Client: How does the starting design sit on its target, the bacterial regulatory protein RecX?

Target sequence: MTEYDKCLASAQKSLAMREHSKFQLINKLKNKSFDTDIINSVLEHLHNSGFQSDERYTEEYIRYRQNSGYSYEKIVYELKSNGISSDVININLCKFSDDYDVLFEFAKLKIRDRDLEEQKFLARHINNFKARGFENSIILKVIENIKSYEK

Starting minibinder: MDDDDEERELEREIIESAIKYIRRRIRYFLRETEGASPEERREKLRKLIEEIRSLLALVAEQLR

Consultant: The binder has 64 residues and presents two helices. The first runs from target Met1 past Ala9 and Ala16 to a charged patch around Arg56 and Glu59. The second lies against target Leu8, His45 and Phe51. All the structures are computer predictions, and the outcomes are calculated from their interfaces, not measured.

Client: The first round changes the binder's leucine 10 to phenylalanine, serine 17 to asparagine and glutamate 51 to serine. The old residues touch target Met1, Gln12 and Gly50 respectively, and Glu51 also forms a salt bridge with target Arg56. What happens?

Consultant: Computed binding goes up, and this becomes the baseline. Phe10 reaches target Ala9 as well as Met1, Asn17 lies against target Lys13 and Ala16, and Ser51 gives up the salt bridge. Broader packing along the first helix may outweigh that loss, though no single change can take the credit.

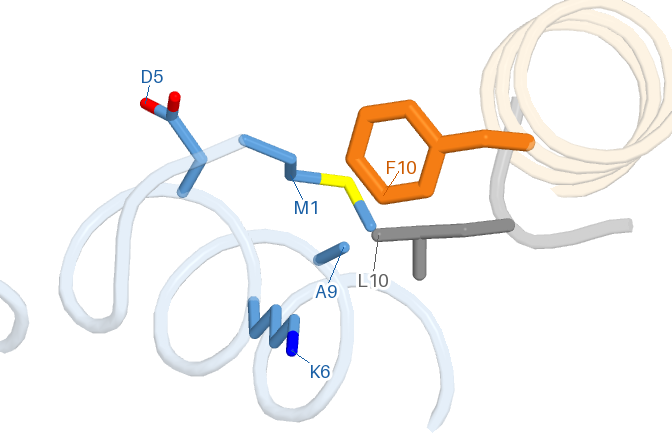
Leucine 10 to phenylalanine near target Met1, Asp5, Lys6 and Ala9, with the old side chain gray, the new one orange and target residues blue. These views use one predicted model apiece and draw its polar contacts as dashes; the text counts only contacts that most of the models share.

Client: What about arginine 25 to asparagine with leucine 55 to lysine? Arg25 rests against the like-charged target Arg56, and Leu55 against target Phe51.

Consultant: The pair ranks far lower, so the baseline stays. The prediction cannot place this binder reliably, which leaves the reason uncertain. Putting a charge where leucine covers an aromatic ring could be costly.

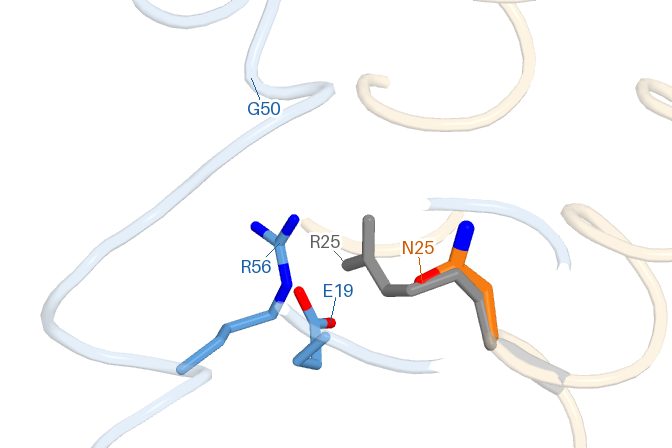
Arginine 25 to asparagine, overlaid on the earlier pose, near target Glu19, Gly50 and Arg56.

Client: Next is glutamate 32 to lysine with glutamate 61 to arginine. Glu32 sits near the like-charged target Glu59, while Glu61 has no consistent partner.

Consultant: That is predicted to weaken binding. Lys32 forms a salt bridge with target Glu59 but also approaches target Lys95, so it may just trade one repulsion for another. Arg61 only grazes the target, and neither change is kept.

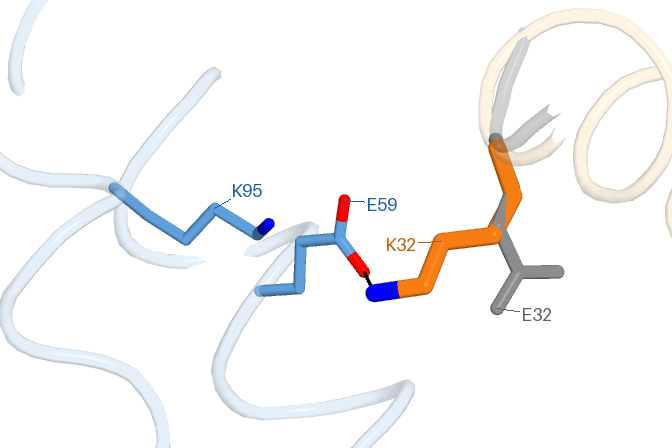
Glutamate 32 to lysine near target Glu59 and Lys95, with the old binder overlaid on the new pose.

Client: And isoleucine 14 to valine with tyrosine 21 to methionine? Ile14 now has no regular contact. Tyr21 packs against target Leu15, Ala16 and Phe51, and hydrogen-bonds to Arg56 and the Phe51 backbone.

Consultant: Computed binding goes down. The binder shifts, Met21 moves over to target Arg18 and Glu19, and Phe10 loses its contacts. Leaving the hydrophobic patch probably matters, though these contacts don't show which change causes the shift.

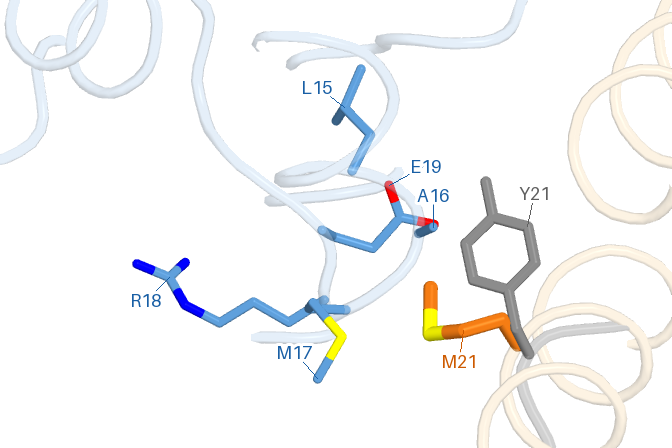
Tyrosine 21 to methionine beside target Leu15 through Glu19, with the old binder overlaid on the new pose.

Client: Then come phenylalanine 10 to glutamine, glutamate 32 to methionine and leucine 58 to threonine. Phe10 covers target Met1 and Ala9, Glu32 is near target Glu59, and Leu58 touches target Leu8 and Phe51.

Consultant: This design ranks lower. Gln10 keeps only target Met1, Met32 leans on target Glu59, and Thr58 exchanges its packing for a hydrogen bond to target His45. The lost nonpolar contact likely outweighs those gains.

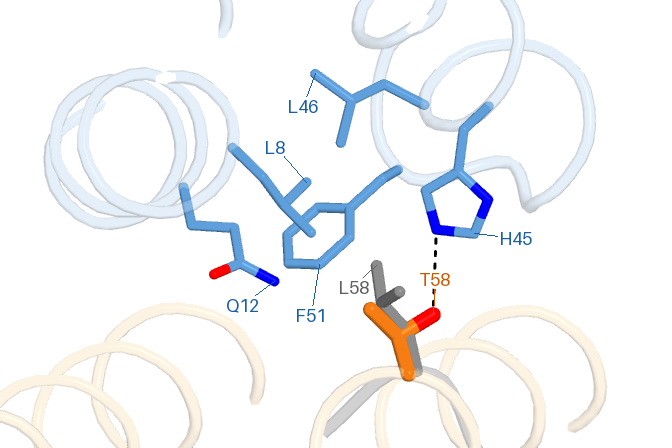
Leucine 58 to threonine near target Leu8, Gln12, His45 and Phe51.

Client: How about tyrosine 21 to methionine with glutamate 61 to arginine? Tyr21 still packs and hydrogen-bonds around target Phe51, and Glu61 has no partner.

Consultant: Together they are predicted to strengthen binding, and both enter the baseline. Met21 packs against target Gln12, Leu15, Ala16 and Phe51, while binder Arg24 hydrogen-bonds to the backbone of target Ala16 and Met17. Arg61 finds no stable contact. Flexible methionine may suit this patch, but each change has also appeared in a lower-ranked design, so context seems to matter.

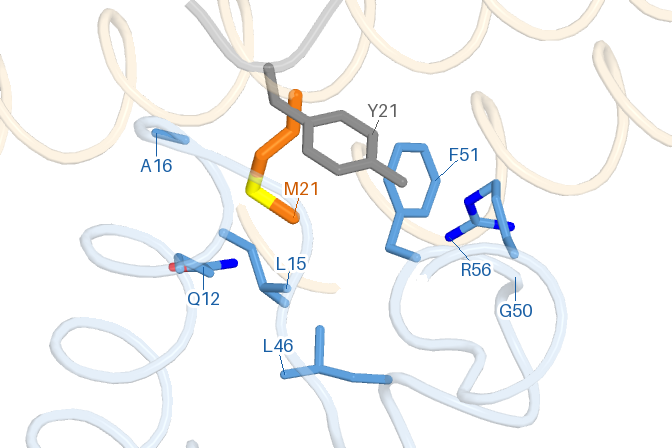
Tyrosine 21 to methionine among target Gln12, Leu15, Ala16, Phe51 and Arg56.

Client: Now aspartate 2 to serine with arginine 25 to methionine. Asp2 has no regular contact. Arg25 hydrogen-bonds to the backbone of target Gly50 and packs against Phe51 and Arg56.

Consultant: Computed binding drops sharply. Met25 touches only target Gly50, without the hydrogen bond, and binder residues 10, 14 and 17 lose contacts. Since Ser2 also stays off the interface, losing the arginine is the likelier cause.

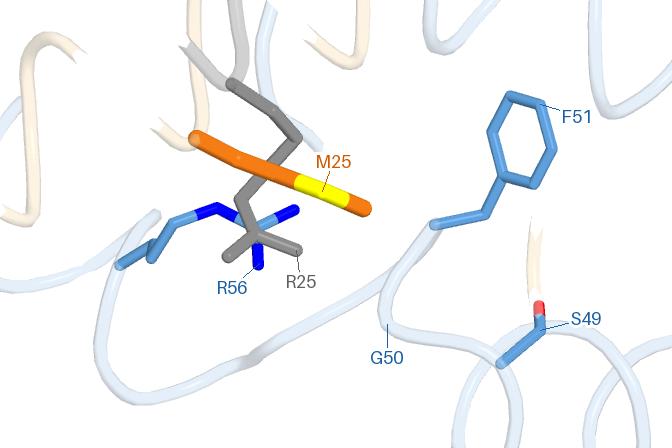
Arginine 25 to methionine near target Ser49, Gly50, Phe51 and Arg56.

Client: What of arginine 25 to glutamate with leucine 55 to valine? Arg25 bonds to target Gly50 beside the positive Arg56, and Leu55 rests on target Phe51.

Consultant: They rank much lower. Glu25 does form a salt bridge with target Arg56, and Val55 still touches target Phe51. But the backbone bond disappears and packing thins along the first helix, which apparently costs more than the charge pair returns.

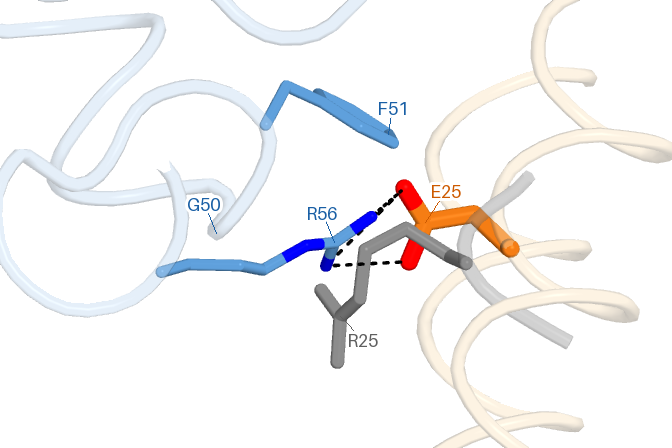
Arginine 25 to glutamate near target Gly50, Phe51 and Arg56.

Client: Another round has arginine 25 to phenylalanine, arginine 61 to tyrosine and glutamine 62 to tyrosine. Arg25 holds target Gly50, Phe51 and Arg56, and Arg61 is free. Gln62 touches target Leu8 and hydrogen-bonds to Gln12.

Consultant: The set is predicted to weaken binding greatly. Both tyrosines hydrogen-bond to target Asp5, but Phe25 keeps only target Phe51, and binder residues 10, 14 and 17 lose contacts again. Gains on the second helix seem unable to replace those on the first.

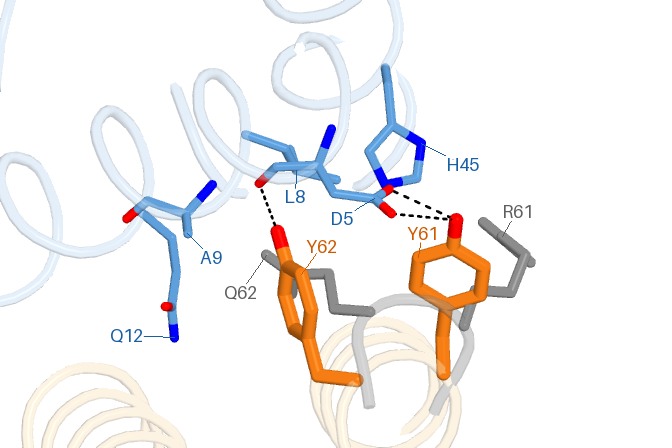
Glutamine 62 to tyrosine and arginine 61 to tyrosine near target Asp5, Leu8, Ala9 and Gln12.

Client: What about glutamate 7 to arginine with isoleucine 14 to valine? Glu7 has no consistent contact, and Ile14 now touches target Ala9.

Consultant: Computed binding rises, making this the baseline. Arg7 just brushes target Met1, Val14 brushes target Ala9 and Gln12, and Phe10 adds target Asp5. Such light contacts don't really explain the gain. Valine may let the helix settle closer here, although it accompanied a shifted pose earlier.

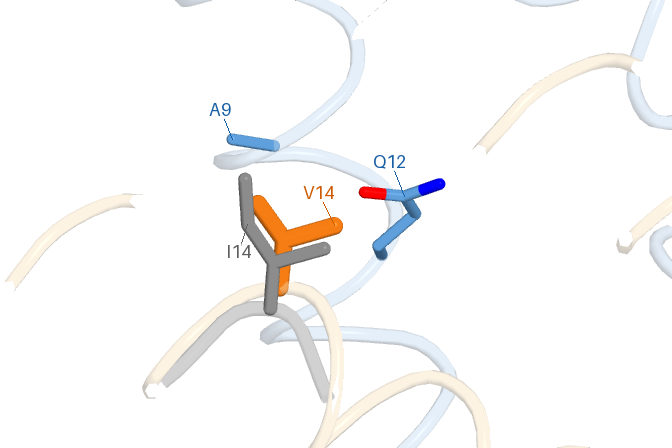
Isoleucine 14 to valine near target Ala9 and Gln12.

Client: Next, glutamate 6 to aspartate with leucine 58 to phenylalanine. Glu6 lies against target Met1, and Leu58 against target His45.

Consultant: That ranks far below the baseline. The shorter Asp6 loses its contact, Phe58 only skims target Gln12 and His45, and Phe10 comes off target Asp5 and Ala9. The ring at 58 may fit poorly, but the shortening could matter too.

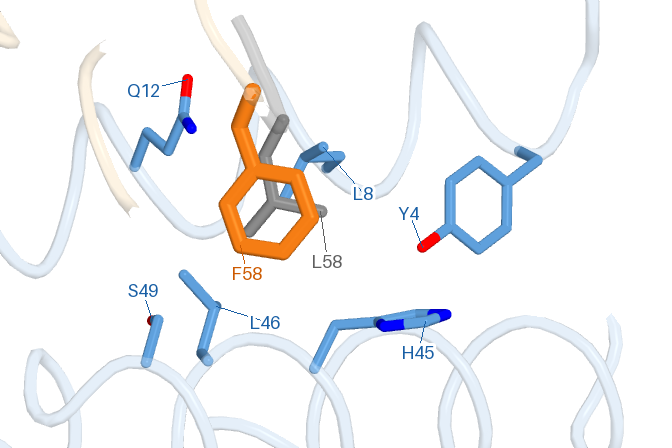
Leucine 58 to phenylalanine near target Leu8, Gln12, His45 and Ser49.

Client: And phenylalanine 10 to leucine with tyrosine 28 to tryptophan? Phe10 spans target Met1, Asp5 and Ala9. Tyr28 packs against target Arg56 and Glu59, hydrogen-bonding to the latter.

Consultant: Predicted binding falls steeply. Leu10 reaches only target Met1, while Trp28 keeps its packing but bonds to target Glu19 instead. Binder Ile22 and Arg25 also lose contacts. Leucine probably covers too little, and tryptophan may disturb its neighbors.

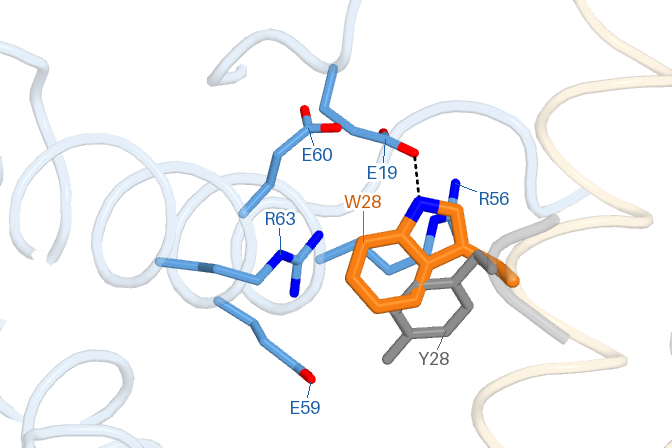
Tyrosine 28 to tryptophan near target Glu19, Arg56, Glu59 and Glu60.

Client: Then phenylalanine 10 to glutamate, valine 14 to isoleucine and leucine 55 to arginine. Phe10 has the same partners, Val14 brushes target Ala9 and Gln12, and Leu55 covers target Phe51.

Consultant: A large weakening of binding is predicted. Glu10 and Ile14 make no lasting contact, though Arg55 still lies on target Phe51. Glutamate plausibly suits neither the nonpolar Met1 and Ala9 nor the acidic Asp5 of the target.

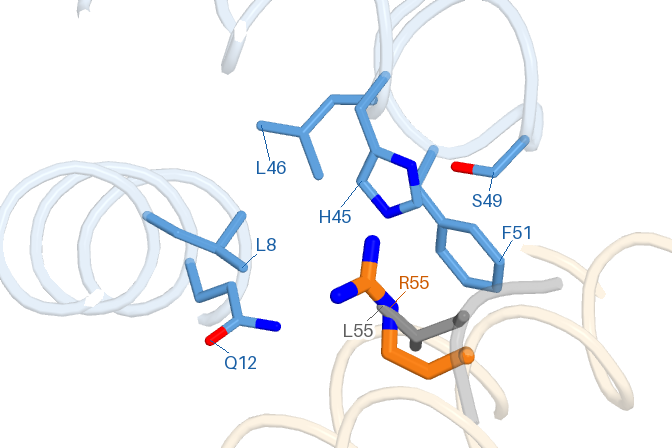
Leucine 55 to arginine near target Leu8, His45, Ser49 and Phe51.

Client: How do lysine 20 to aspartate and serine 54 to asparagine fare? Lys20 rests on target Ala16, and Ser54 on target Ser49.

Consultant: They rank far lower. Asp20 loses contact, Asn54 moves to target Phe51, and the binder shifts, pulling Phe10 away from all its partners. Aspartate lacks lysine's long carbon chain, which may help seat the helix.

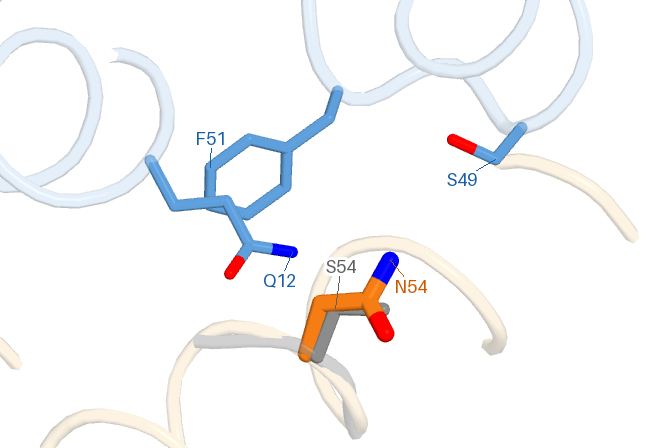
Serine 54 to asparagine near target Gln12, Ser49 and Phe51, with the old binder overlaid on the new pose.

Client: Now arginine 7 to glutamate, isoleucine 22 to arginine and arginine 25 to leucine. Arg7 brushes target Met1, Ile22 touches target Phe51, and Arg25 holds target Gly50, Phe51 and Arg56.

Consultant: Computed binding goes down a long way. Glu7 loses contact, while Arg22 and Leu25 still pack against target Phe51. However, the pose shifts and the backbone bonds from binder positions 24 and 25 vanish, suggesting that packing alone is insufficient here.

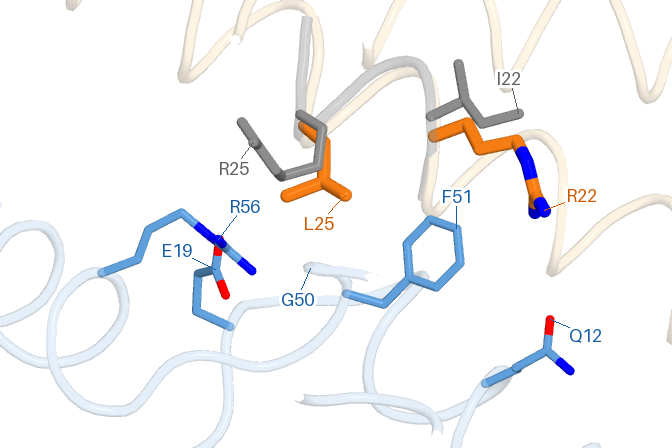
Arginine 25 to leucine and isoleucine 22 to arginine near target Gly50, Phe51 and Arg56.

Client: What about arginine 7 to lysine with glutamine 62 to aspartate? Arg7 grazes target Met1. Gln62 packs against target Asp5 and Leu8, and hydrogen-bonds to Gln12 and the Asp5 backbone.

Consultant: This pair is predicted to bind much more weakly. The binder takes a different pose, with Lys7 free and Asp62 just skimming target Lys13. Aspartate is shorter, lacks glutamine's hydrogen-bond donor and may be repelled by target Asp5.

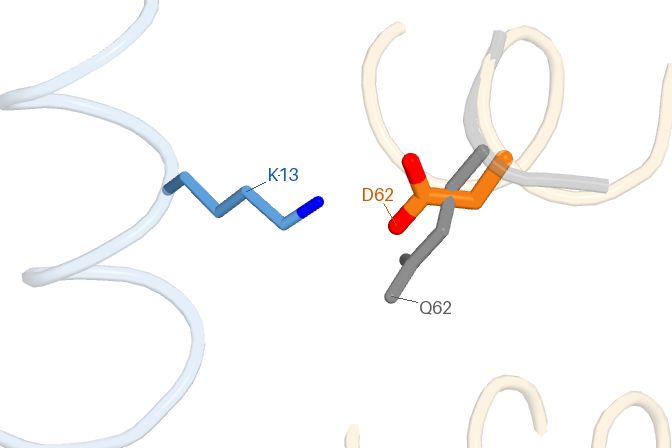
Glutamine 62 to aspartate near target Lys13, with the old binder overlaid on the new pose.

Client: Next are lysine 20 to arginine, tyrosine 28 to phenylalanine and leucine 58 to tyrosine. Lys20 touches target Ala16, Tyr28 bonds to target Glu59 beside Arg56, and Leu58 touches target His45.

Consultant: The design ranks much lower, and no trustworthy binding position emerges. Phe28 lacks the hydroxyl for that bond, and Tyr58 adds bulk, but either explanation is conjecture.

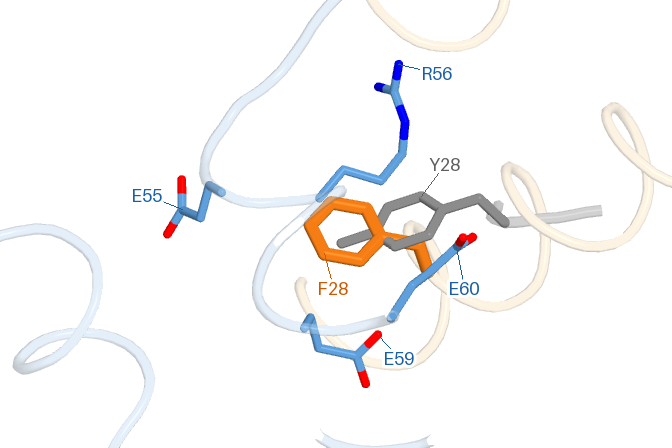
Tyrosine 28 to phenylalanine near target Glu55, Arg56, Glu59 and Glu60.

Client: And arginine 24 to valine with leucine 55 to glutamine? Arg24 bonds to the backbone of target Ala16 and Met17 and lies along Arg18 and Glu19. Leu55 covers target Phe51.

Consultant: Computed binding falls markedly. Val24 touches only target Glu19, and its side chain cannot hydrogen-bond. Gln55 still meets target Phe51, but is more polar. Both changes could contribute.

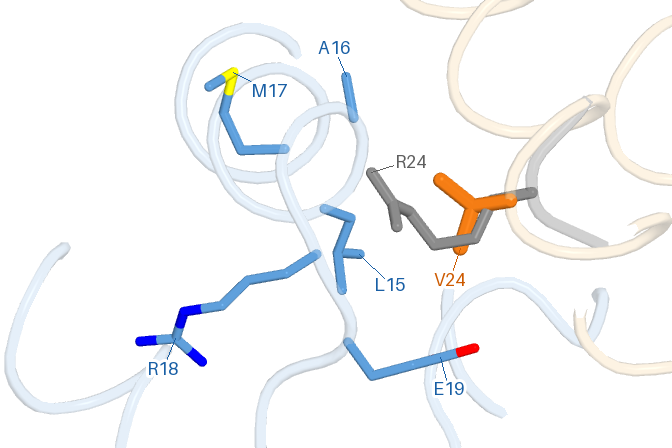
Arginine 24 to valine beside target Leu15 through Glu19.

Client: What about methionine 21 to tryptophan with leucine 55 to methionine? Met21 touches target Gln12, Leu15, Ala16 and Phe51, and Leu55 shares Phe51.

Consultant: They rank lower. Trp21 bonds to the backbone of target Phe51 but leaves Gln12, and Met55 keeps the packing while adding a backbone bond to target Ser49. Binder Glu13, Lys20 and Ile22 lose contacts, perhaps because the large ring displaces the helix.

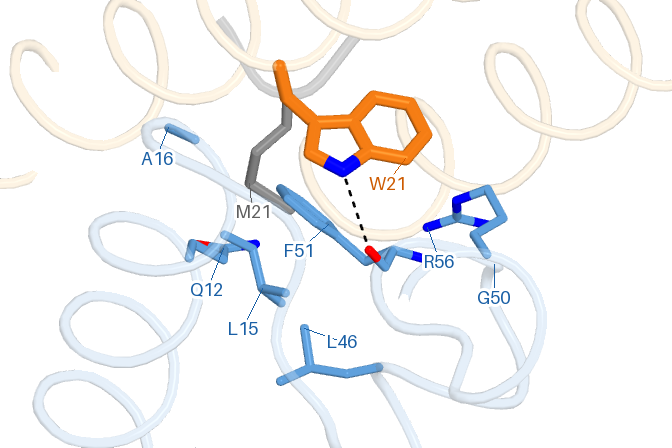
Methionine 21 to tryptophan among target Gln12, Leu15, Ala16 and Phe51.

Client: Which design comes out best overall?

Consultant: The baseline from round ten, carrying Arg7, Phe10, Val14, Asn17, Met21, Ser51 and Arg61. It ranks far above the start, with a confidently predicted interface.

Final sequence: MDDDDERREFEREVIENAIKMIRRRIRYFLRETEGASPEERREKLRKLIESIRSLLALVARQLR

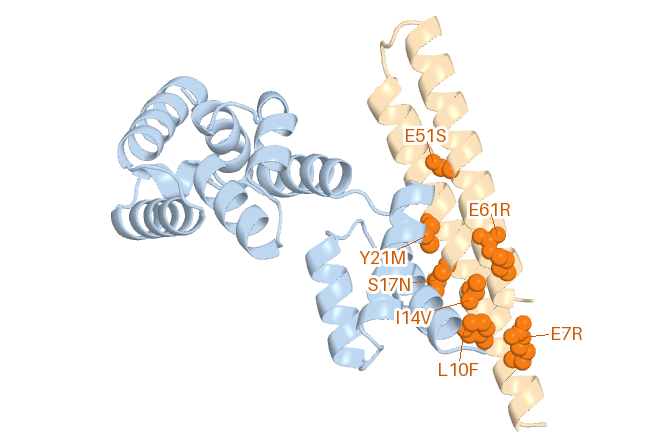
The whole final complex, with the target pale blue, the binder pale orange and side chains that differ from the start as orange spheres.

Client: So what does this target want from a binder?

Consultant: Changes always come in groups here, so individual preferences are inferences. The predictions favor hydrophobic cover of target Phe51 by binder Met21, Ile22 and Leu55, and a broad aromatic at binder position 10 across target Met1, Asp5 and Ala9.

They also favor long side chains that hydrogen-bond to the target's backbone: Arg24 to Ala16 and Met17, Arg25 to Gly50, and Gln62 to Asp5. Every design replacing Arg25 ranks far lower, despite its like-charged neighbor. Binder Tyr28 pairing with target Glu59, Lys20 on target Ala16 and Leu58 on target His45 round out the interface.

The predictions argue against smaller residues at binder position 10, polar ones at 55, aromatics at 58 and aspartate at 20 or 62. Above all, they disfavor gaining a salt bridge or hydrogen bond at the cost of packing along the first helix.